# Reading the interface of a minibinder for ribosome-binding factor A

The starting design is a helical minibinder of 65 residues that sits mainly against the helices of its target, bacterial ribosome-binding factor A.

Target sequence: MKASSSRRAVRMGDQIMREVATLLVEEAQDPRLQLVTLSGVRMNANLRIAEIFYTVSGDAEHRRKVQTGLEKASGFLRSHIGRRLKLQFTPELRFVFDDFLEDVVYGKSNSND

Starting binder sequence: MSKEEILEEVMKYLKYGDEEYIEIIKKNPEKMDKIVELYREAQKNPEKEISYMFKILKIIDEALQ

The predicted pose of the binder on its target:
Amino acid sequence: MKASSSRRAVRMGDQIMREVATLLVEEAQDPRLQLVTLSGVRMNANLRIAEIFYTVSGDAEHRRKVQTGLEKASGFLRSHIGRRLKLQFTPELRFVFDDFLEDVVYGKSNSND
Amino acid sequence: MSKEEILEEVMKYLKYGDEEYIEIIKKNPEKMDKIVELYREAQKNPEKEISYMFKILKIIDEALQ
């Protein structure tokens, strides 16, 4: 029985997130990127975009540097993932800071918002 | 390609293509030379490209601090 397109999208997103997590831990040269925790992934309807959610500890300046570093890496991460997973079309990687998870764990008294 | 042309290519690829960033790197010949060397190695070894590209990003970030 074939998996539904929704289930295929979920599996593809999970594979991409696992590969990105491995690459960040093993290949990133900046500890700030190595300490990022990927908290989830969402594929858009046409599978052209993988939104990768993440958390990282630190103040607003630290988080801005992490966001910038992930954005700068997104192109070559996408290229590598397409080759490794043998995708005919590799989604664009978009990194999104997970505000909800941080607010729940550390509370709203964090003033950097 | 000259060192400057290689630097401009890799800086643009990494979304550091603004002239301000490139000029900062040019003023640090040791970092410029290392970036160019790493990019050449990345082109020769696609399987290790990720490691080399992350090393380049680290050098750029250090120069811009």
């Amino acid at each position: 029985m074939k998996a539904s397109s929704s289930r295929r999208a979920v599996r593809m997103g999970d594979q991409i997130m696992r590969e990105v997590a491995t690459l960040l831990v093993e290949e990133a040269q900046d500890p700030r990127l190595q300490l990022v925790t990927l908290s989830g992934v969402r594929m858009n309807a046409n599978l052209r975009i993988a939104e990768i959610f993440y958390t990282v500890s630190g103040d607003a300046e630290h988080r801005r540097k992490v966001q910038t570093g992930l954005e700068k890496a997104s192109g070559f991460l996408r290229s590598h993932i397409g080759r490794r997973l043998k995708l005919q079309f590799t989604p664009e990687l978009r990194f999104v800071f997970d505000d909800f998870l941080e607010d729940v764990v550390y509370g709203k008294s964090n003033s950097n918002d | 390609m000259s060192k400057e042309e290689i630097l401009e290519e890799v800086m643009k690829y990494l979304k550091y293509g603004d002239e301000e960033y490139i000029e900062i790197i040019k003023k640090n010949p040791e970092k410029m030379d290392k970036i160019v060397e790493l990019y050449r190695e990345a082109q020769k070894n696609p399987e290790k490209e990720i490691s080399y590209m992350f090393k380049i990003l680290k050098i750029i970030d250090e120069a811009l601090q």

The binder's helix 4 lays Ile50, Met53, Phe54 and Leu57 on a largely nonpolar target surface that includes Leu23, Ala73, Phe76 and Leu77. At the edges, the binder's Glu49 forms a salt bridge with the target's Arg83, and its Lys55 rests on the target's Gln29. From helix 1, the binder's Tyr13 and Leu14 also meet Phe76, while Lys15 and Tyr16 in the following loop reach the target's Lys72.

Every structure and binding change here is a computational prediction, not an observation. Mutations are always in the binder, and each trial builds on and is compared with the current lead, which is at first the starting design.

## The middle of helix 4

The first trial puts arginine in place of Met53, which lies against the target's Phe76, and glutamate in place of Lys58, which grazes the target's Gln29. Is the variant predicted to bind more tightly? No, it comes out far weaker, and the model cannot place it reliably. A charge may be unwelcome beside Phe76, or Glu58 may be repelled by the target's nearby Asp30, but the trial cannot separate these effects.

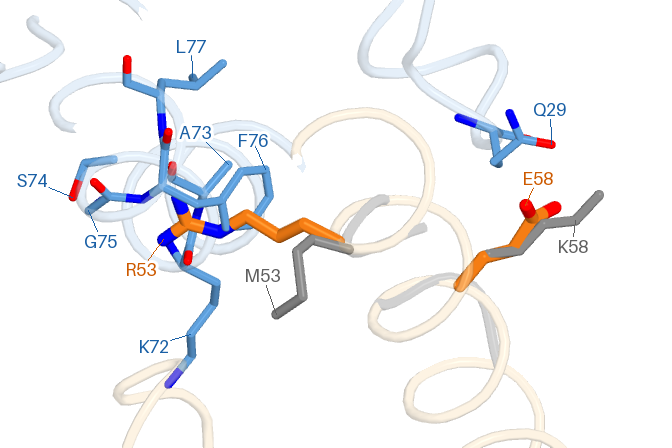
Arginine at 53 and glutamate at 58, laid onto the earlier pose near the target's Gln29 and Phe76, with old side chains gray, new ones orange and target residues blue. Each close-up shows one of several predicted models, with close polar atoms joined by dashes; some don't hold up in repeat predictions, and the text doesn't count them.

Leu57 nestles against the target's Lys72, Ala73 and Phe76. With phenylalanine in its place, does the binder gain or lose predicted affinity? It loses a great deal, and no dependable arrangement of the complex emerges. Both residues are hydrophobic, so shape is the likely trouble: a rigid ring may not fit so close to the target's helix.

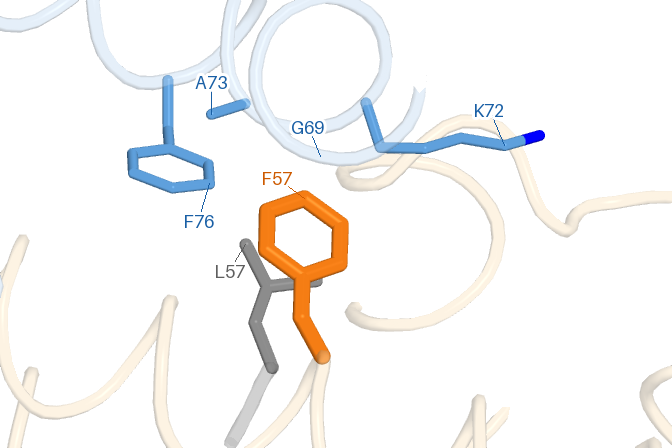
Phenylalanine in place of Leu57, with the target's Gly69, Lys72, Ala73 and Phe76.

Would tryptophan in place of Met53, which rests on the target's Phe76, be a step backward? No, the prediction is a step forward, and this variant becomes the current lead. Trp53 keeps the contact, and its broad ring probably covers Phe76 more fully. Elsewhere, the binder's Asp61 gains a salt bridge to the target's Arg32, while its Lys15 loses a hydrogen bond to the target's Ser74.

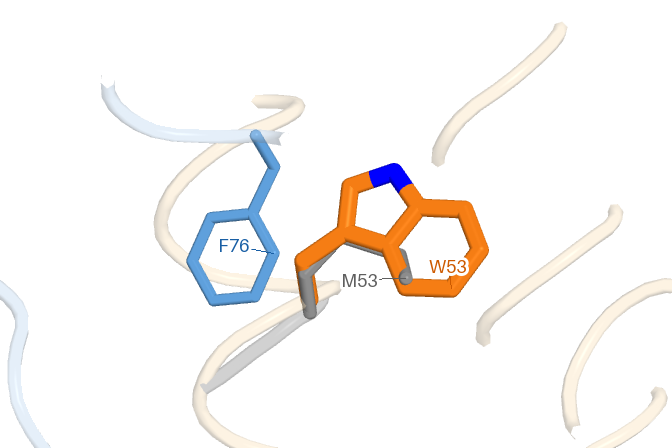
Tryptophan in place of Met53, beside the target's Phe76.

## The two ends of helix 4

Asp61 pairs with the target's Arg32 but also lies near the like charge of the target's Asp30. True or false: leucine in place of Asp61 leaves predicted binding about the same? False; binding is much worse. Leu61 only brushes the target's Thr68 and Gly69, and the binder's Phe54 loses touch with the target's Ala73. In this variant, the leucine seems to give up a salt bridge for very little packing.

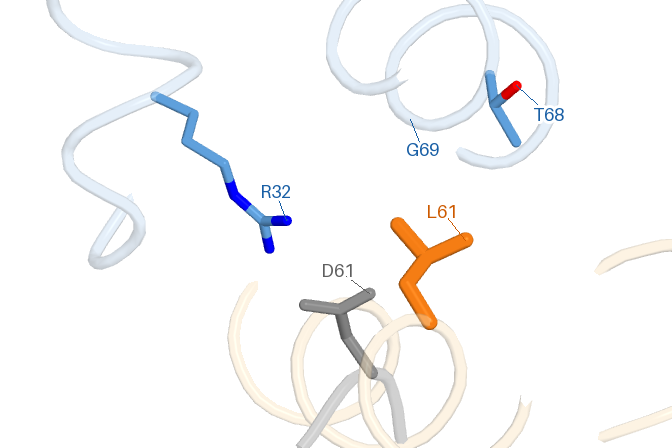
Leucine in place of Asp61, with the target's Arg32, Thr68 and Gly69.

This trial again has leucine in place of Asp61, the partner of the target's Arg32, along with lysine in place of Glu62, which has no lasting target contact. Is the pair predicted to strengthen or weaken binding? It weakens it. Leu61 still only skims Thr68 and Gly69, Lys62 finds no partner, and the binder's Phe54 picks up the target's Gln29. The loss is smaller than with leucine alone, so Lys62 may help indirectly, perhaps through overall charge.

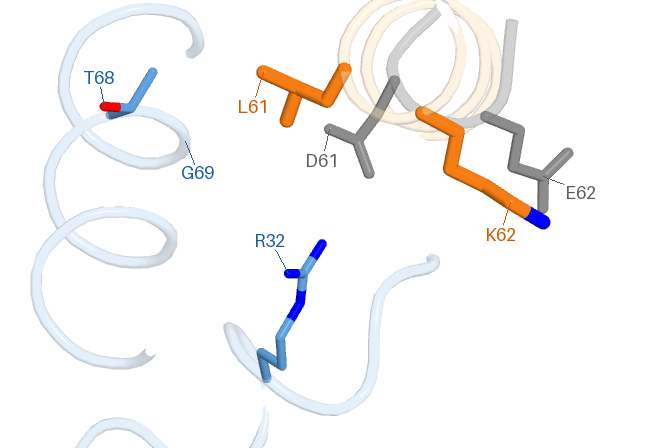
Leucine at 61 and lysine at 62, with the target's Arg32, Thr68 and Gly69.

At the helix's other end, Glu49 forms its salt bridge with the target's Arg83. Does leucine in place of Glu49 give tighter predicted binding? No, it is far weaker, and the binder's position becomes uncertain. Leucine cannot answer the arginine's charge, which suggests that this pairing helps anchor the helix.

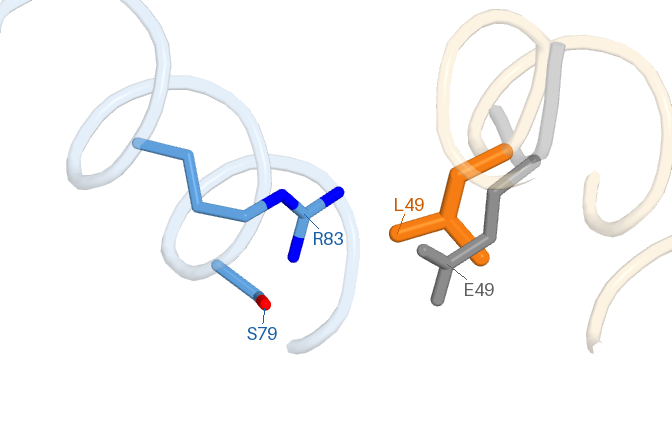
Leucine in place of Glu49, laid onto the earlier pose near the target's Ser79 and Arg83.

## Around the target's Phe76

Trp53 covers the target's Phe76. With leucine in its place, is affinity expected to rise or fall? It falls. Leu53 still meets Phe76, and the binder's Lys15 regains its hydrogen bond to Ser74, but its Ile50 loses the target's Leu77. Since both leucine and methionine trail tryptophan, this position appears to reward a large aromatic surface.

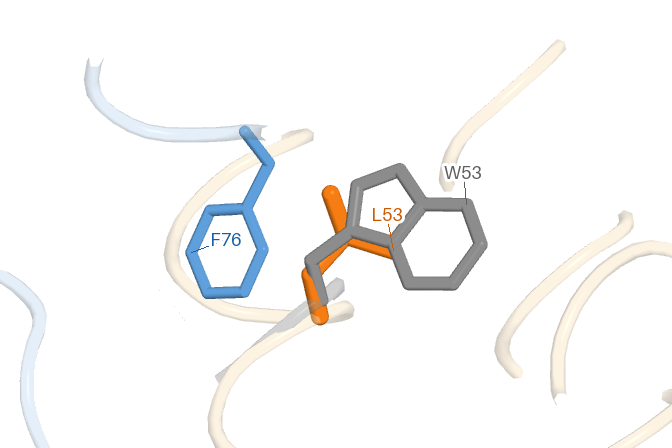
Leucine in place of Trp53, beside the target's Phe76.

Next come tryptophan in place of Tyr16, which leans on the target's Lys72, and methionine in place of Trp53, which lies on Phe76. Would this set the binder back? Yes, predicted binding worsens greatly. Both new residues keep the same partners, so the contacts do not explain the drop. Undoing the earlier gain at 53 probably contributes, and the larger ring at 16 may add a cost of its own.

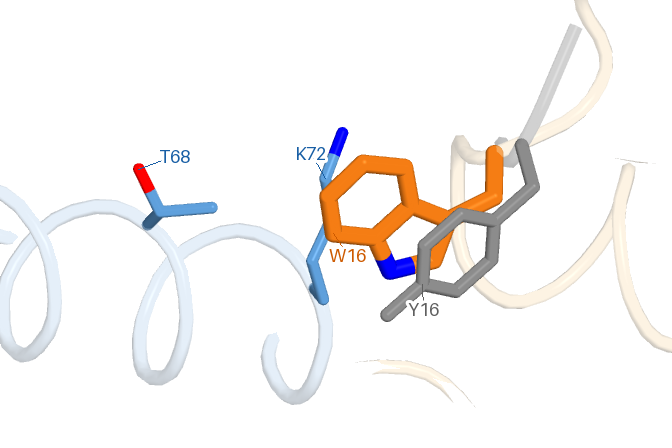
Tryptophan in place of Tyr16, with the target's Thr68 and Lys72.

Phe54 sits among the target's Leu24, Glu27, Ala28, Ala73, Phe76 and Leu77. Is it true that the binder would do about as well with glutamate in its place? No; it is predicted to bind far worse, with no trustworthy placement. Glutamate would remove the ring from a mostly nonpolar pocket and bury a negative charge near Glu27, both likely to be costly.

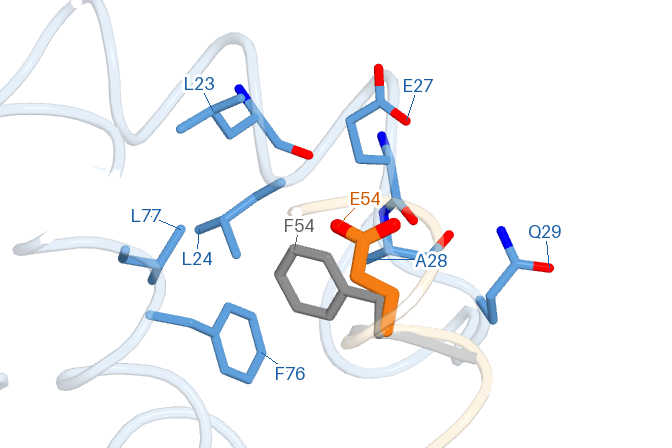
Glutamate in place of Phe54, laid onto the earlier pose among target residues including Leu24, Glu27, Phe76 and Leu77.

Ile50 contacts the target's Leu23, Glu27, Phe76, Leu77 and His80. Should leucine in its place strengthen or weaken binding? The model has it weakening. Leu50 touches the same residues, but the binder's Leu57 slips off Phe76. The two side chains differ only in branching, so isoleucine's shape may seat the helix better.

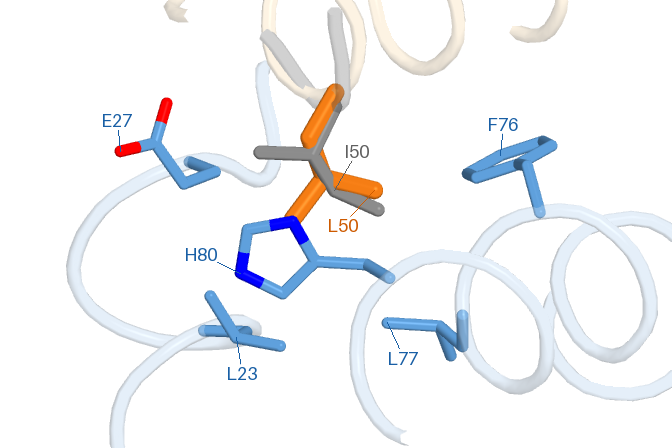
Leucine in place of Ile50, with the target's Leu23, Glu27, Phe76, Leu77 and His80.

Now take glutamate in place of Leu14, which touches the target's Phe76, and tyrosine in place of Phe54, in the pocket by the target's Leu24 and Leu77. Is tighter binding predicted? No, it is far weaker, and the model settles on no convincing complex. Each mutation brings a polar group to a nonpolar contact, and either could be responsible.

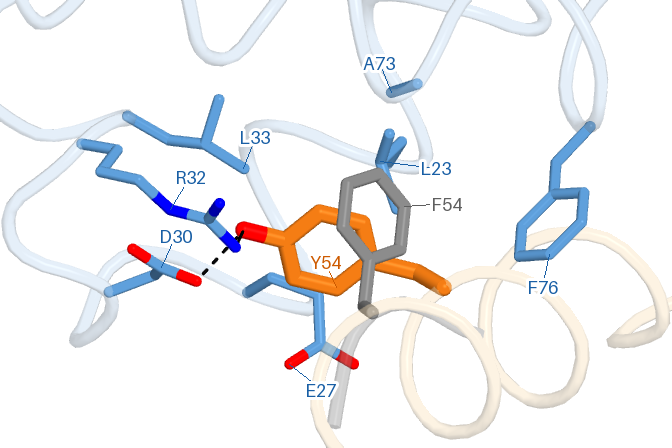
Tyrosine in place of Phe54, with target residues including Leu23, Glu27, Leu33, Ala73 and Phe76.

## The loop before helix 4 and the nearby pocket

Lys48 lies in the binder's loop and makes no steady contact with the target. Does asparagine in its place gain or lose predicted affinity? It gains, and Asn48 joins Trp53 in the current lead. The asparagine has no stable target contact either, but the binder's Ser51 now forms a hydrogen bond with the target's Glu27. Asparagine often suits the start of a helix, so it may help position helix 4.

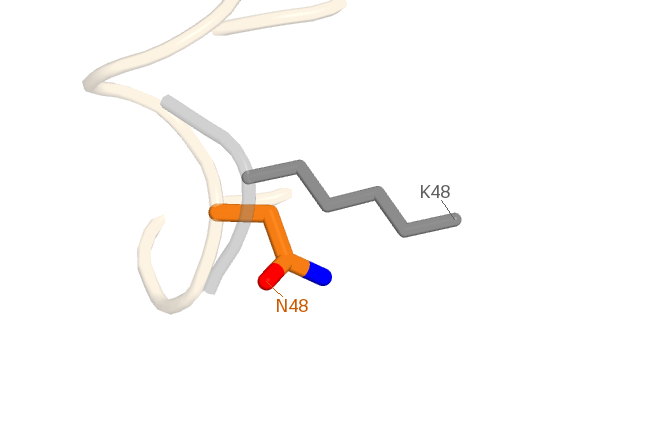
Asparagine in place of Lys48, with no target residue close enough to be drawn.

Glu47, in the same loop, just reaches the target's His80. Would glutamine in its place, together with tyrosine in place of the pocket residue Phe54, be a step backward? Yes, a large one in the prediction, leaving the binding arrangement unresolved. Tyrosine at 54 has now accompanied two steep losses, which casts suspicion on its hydroxyl, though neither trial tests it alone.

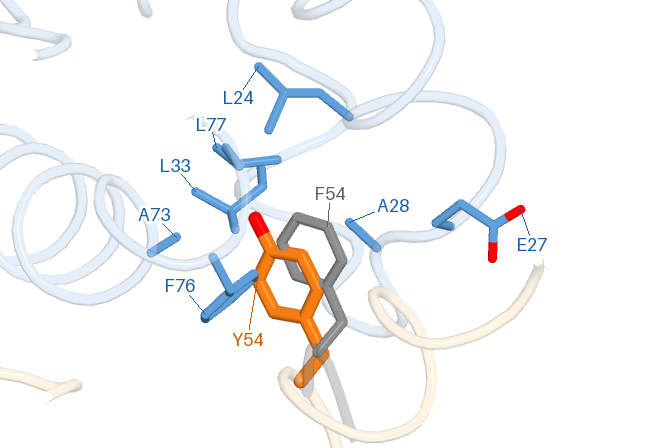
Tyrosine in place of Phe54, with target residues including Leu24, Glu27, Ala73, Phe76 and Leu77.

Consider tyrosine in place of Ser51, which hydrogen-bonds to the target's Glu27, and tryptophan in place of Phe54 in the neighboring pocket. True or false: predicted binding stays about level? False; it is far worse. Tyr51 scarcely reaches Glu27, and Trp54 adds the target's Gln29 and Leu33 but loses Leu77. The binder's Ile50 also loses Glu27, while its Glu49 gains a hydrogen bond to the target's Ser79. The added bulk may displace the helix, but neither mutation can be singled out.

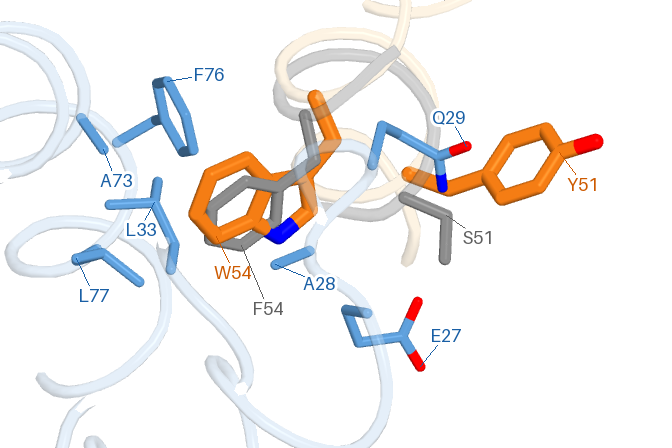
Tryptophan at 54 and tyrosine at 51, with target residues including Glu27, Gln29, Leu33, Phe76 and Leu77.

## Facing the target from Glu27 to Leu33

This trial combines lysine in place of Ile25, a helix 2 residue with no regular target contact, and leucine in place of Asp61, which lies by the target's Asp30 and pairs with its Arg32. Is binding predicted to strengthen or weaken? It strengthens, and both mutations enter the current lead. Leu61 now rests against the target's Gly69, the binder's Lys58 gains a hydrogen bond to the backbone of the target's Gln29, and Lys25 stays clear of the target.

Leucine at 61 accompanied losses earlier, so its value seems to depend on context. With Lys25 and Asn48 present, the helix may sit so that new packing and relief from Asp30 outweigh the lost salt bridge. Neither new mutation earns the credit alone.

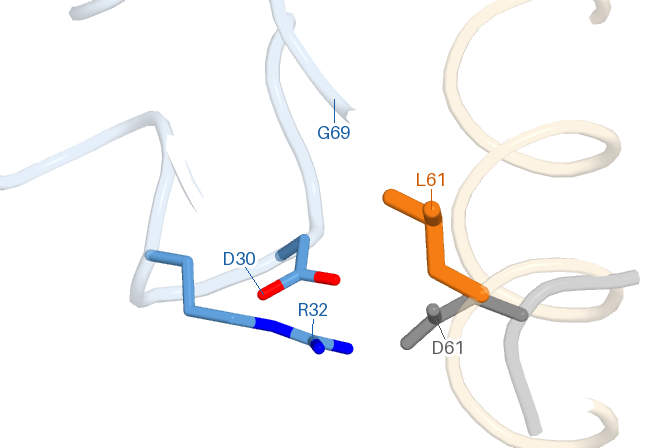
Leucine in place of Asp61, with the target's Asp30, Arg32 and Gly69.

Phe54 now contacts the target's Leu24, Glu27, Ala28, Phe76 and Leu77. With histidine in its place, is the binder expected to hold more tightly? No, far less tightly, and its placement is in doubt. Histidine keeps a ring, but a smaller and more polar one that probably suits this greasy pocket poorly.

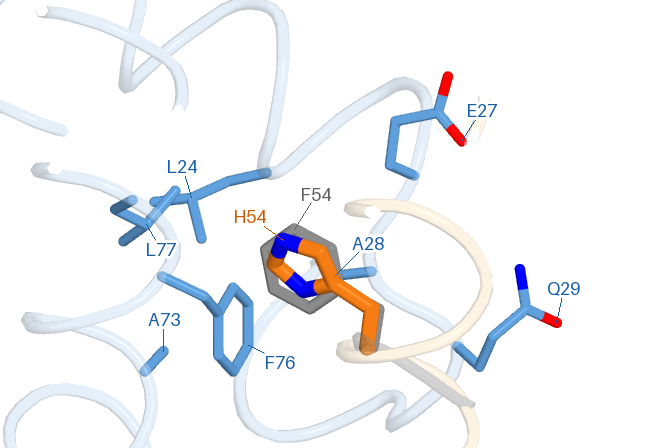
Histidine in place of Phe54, laid onto the earlier pose among target residues including Leu24, Ala28, Phe76 and Leu77.

Leu14 touches the target's Phe76, while Lys58 lies along the target's Gln29 and Asp30 and hydrogen-bonds to the Gln29 backbone. With isoleucine in place of Leu14 and tyrosine in place of Lys58, does predicted affinity rise or fall? It falls. Ile14 keeps Phe76, and Tyr58 keeps the hydrogen bond while resting on Asp30 and Leu33.

Other contacts shift. The binder's Glu20 and Leu61 reach the target's Lys72 and its Tyr13 reaches Ser79, but its Tyr16, Ile50 and Lys55 lose Lys72, Leu77 and Gln29, respectively. Removing a positive charge beside Asp30 may hurt, though the mutation at 14 could matter as much.

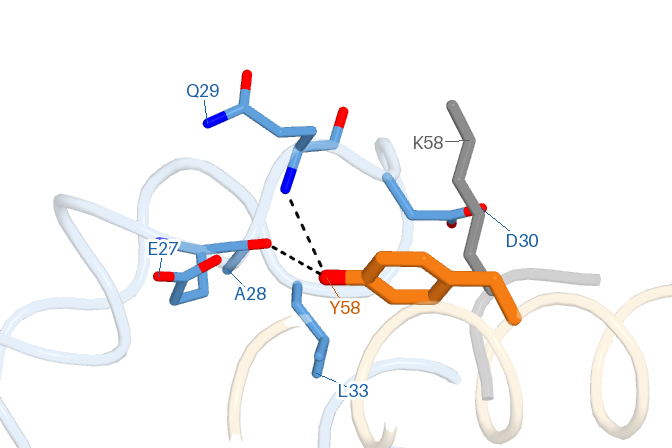
Tyrosine in place of Lys58, with the target's Glu27, Ala28, Gln29, Asp30 and Leu33.

## What this target wants

The best design carries Lys25, Asn48, Trp53 and Leu61. It is predicted to bind far better than the starting design, with a confidently modelled interface.

Final binder sequence: MSKEEILEEVMKYLKYGDEEYIEIKKKNPEKMDKIVELYREAQKNPENEISYWFKILKIILEALQ

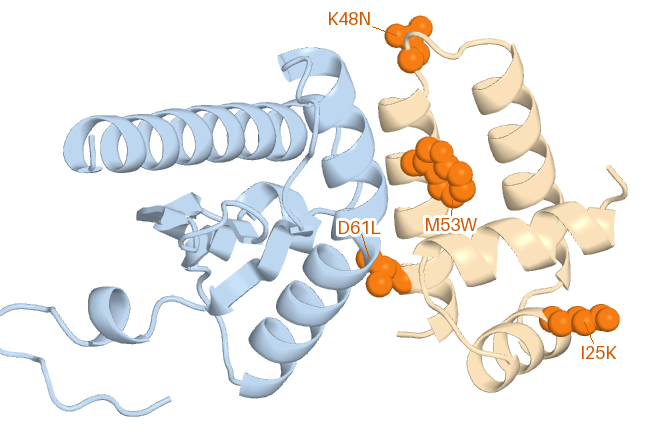
The final complex, with the target pale blue, the binder pale orange and the side chains that differ from the start as orange spheres.

The predictions favor a closely fitted hydrophobic face on the binder's helix 4, centered on the target's Phe76. That means isoleucine at 50, the broad ring of tryptophan at 53, phenylalanine in the pocket at 54 and leucine at 57. The binder's Tyr13 and Leu14 flank Phe76, and its Tyr16 rests on the target's Lys72.

Around this core, they favor an acidic residue at binder position 49 for the target's Arg83, and asparagine in the loop at 48. The best design also keeps Ser51 bonded to the target's Glu27 and Lys58 beside its Gln29 and Asp30, though neither is tested alone. Leucine at 61 is favored only in company with Lys25 and Asn48.

The predictions argue against charged or polar side chains at 54, a bulky ring at 57, smaller side chains at 53 and loss of the charge at 49. Even an exchange as mild as leucine for Ile50 carries a predicted cost, so this surface appears to demand the right shape as well as the right chemistry.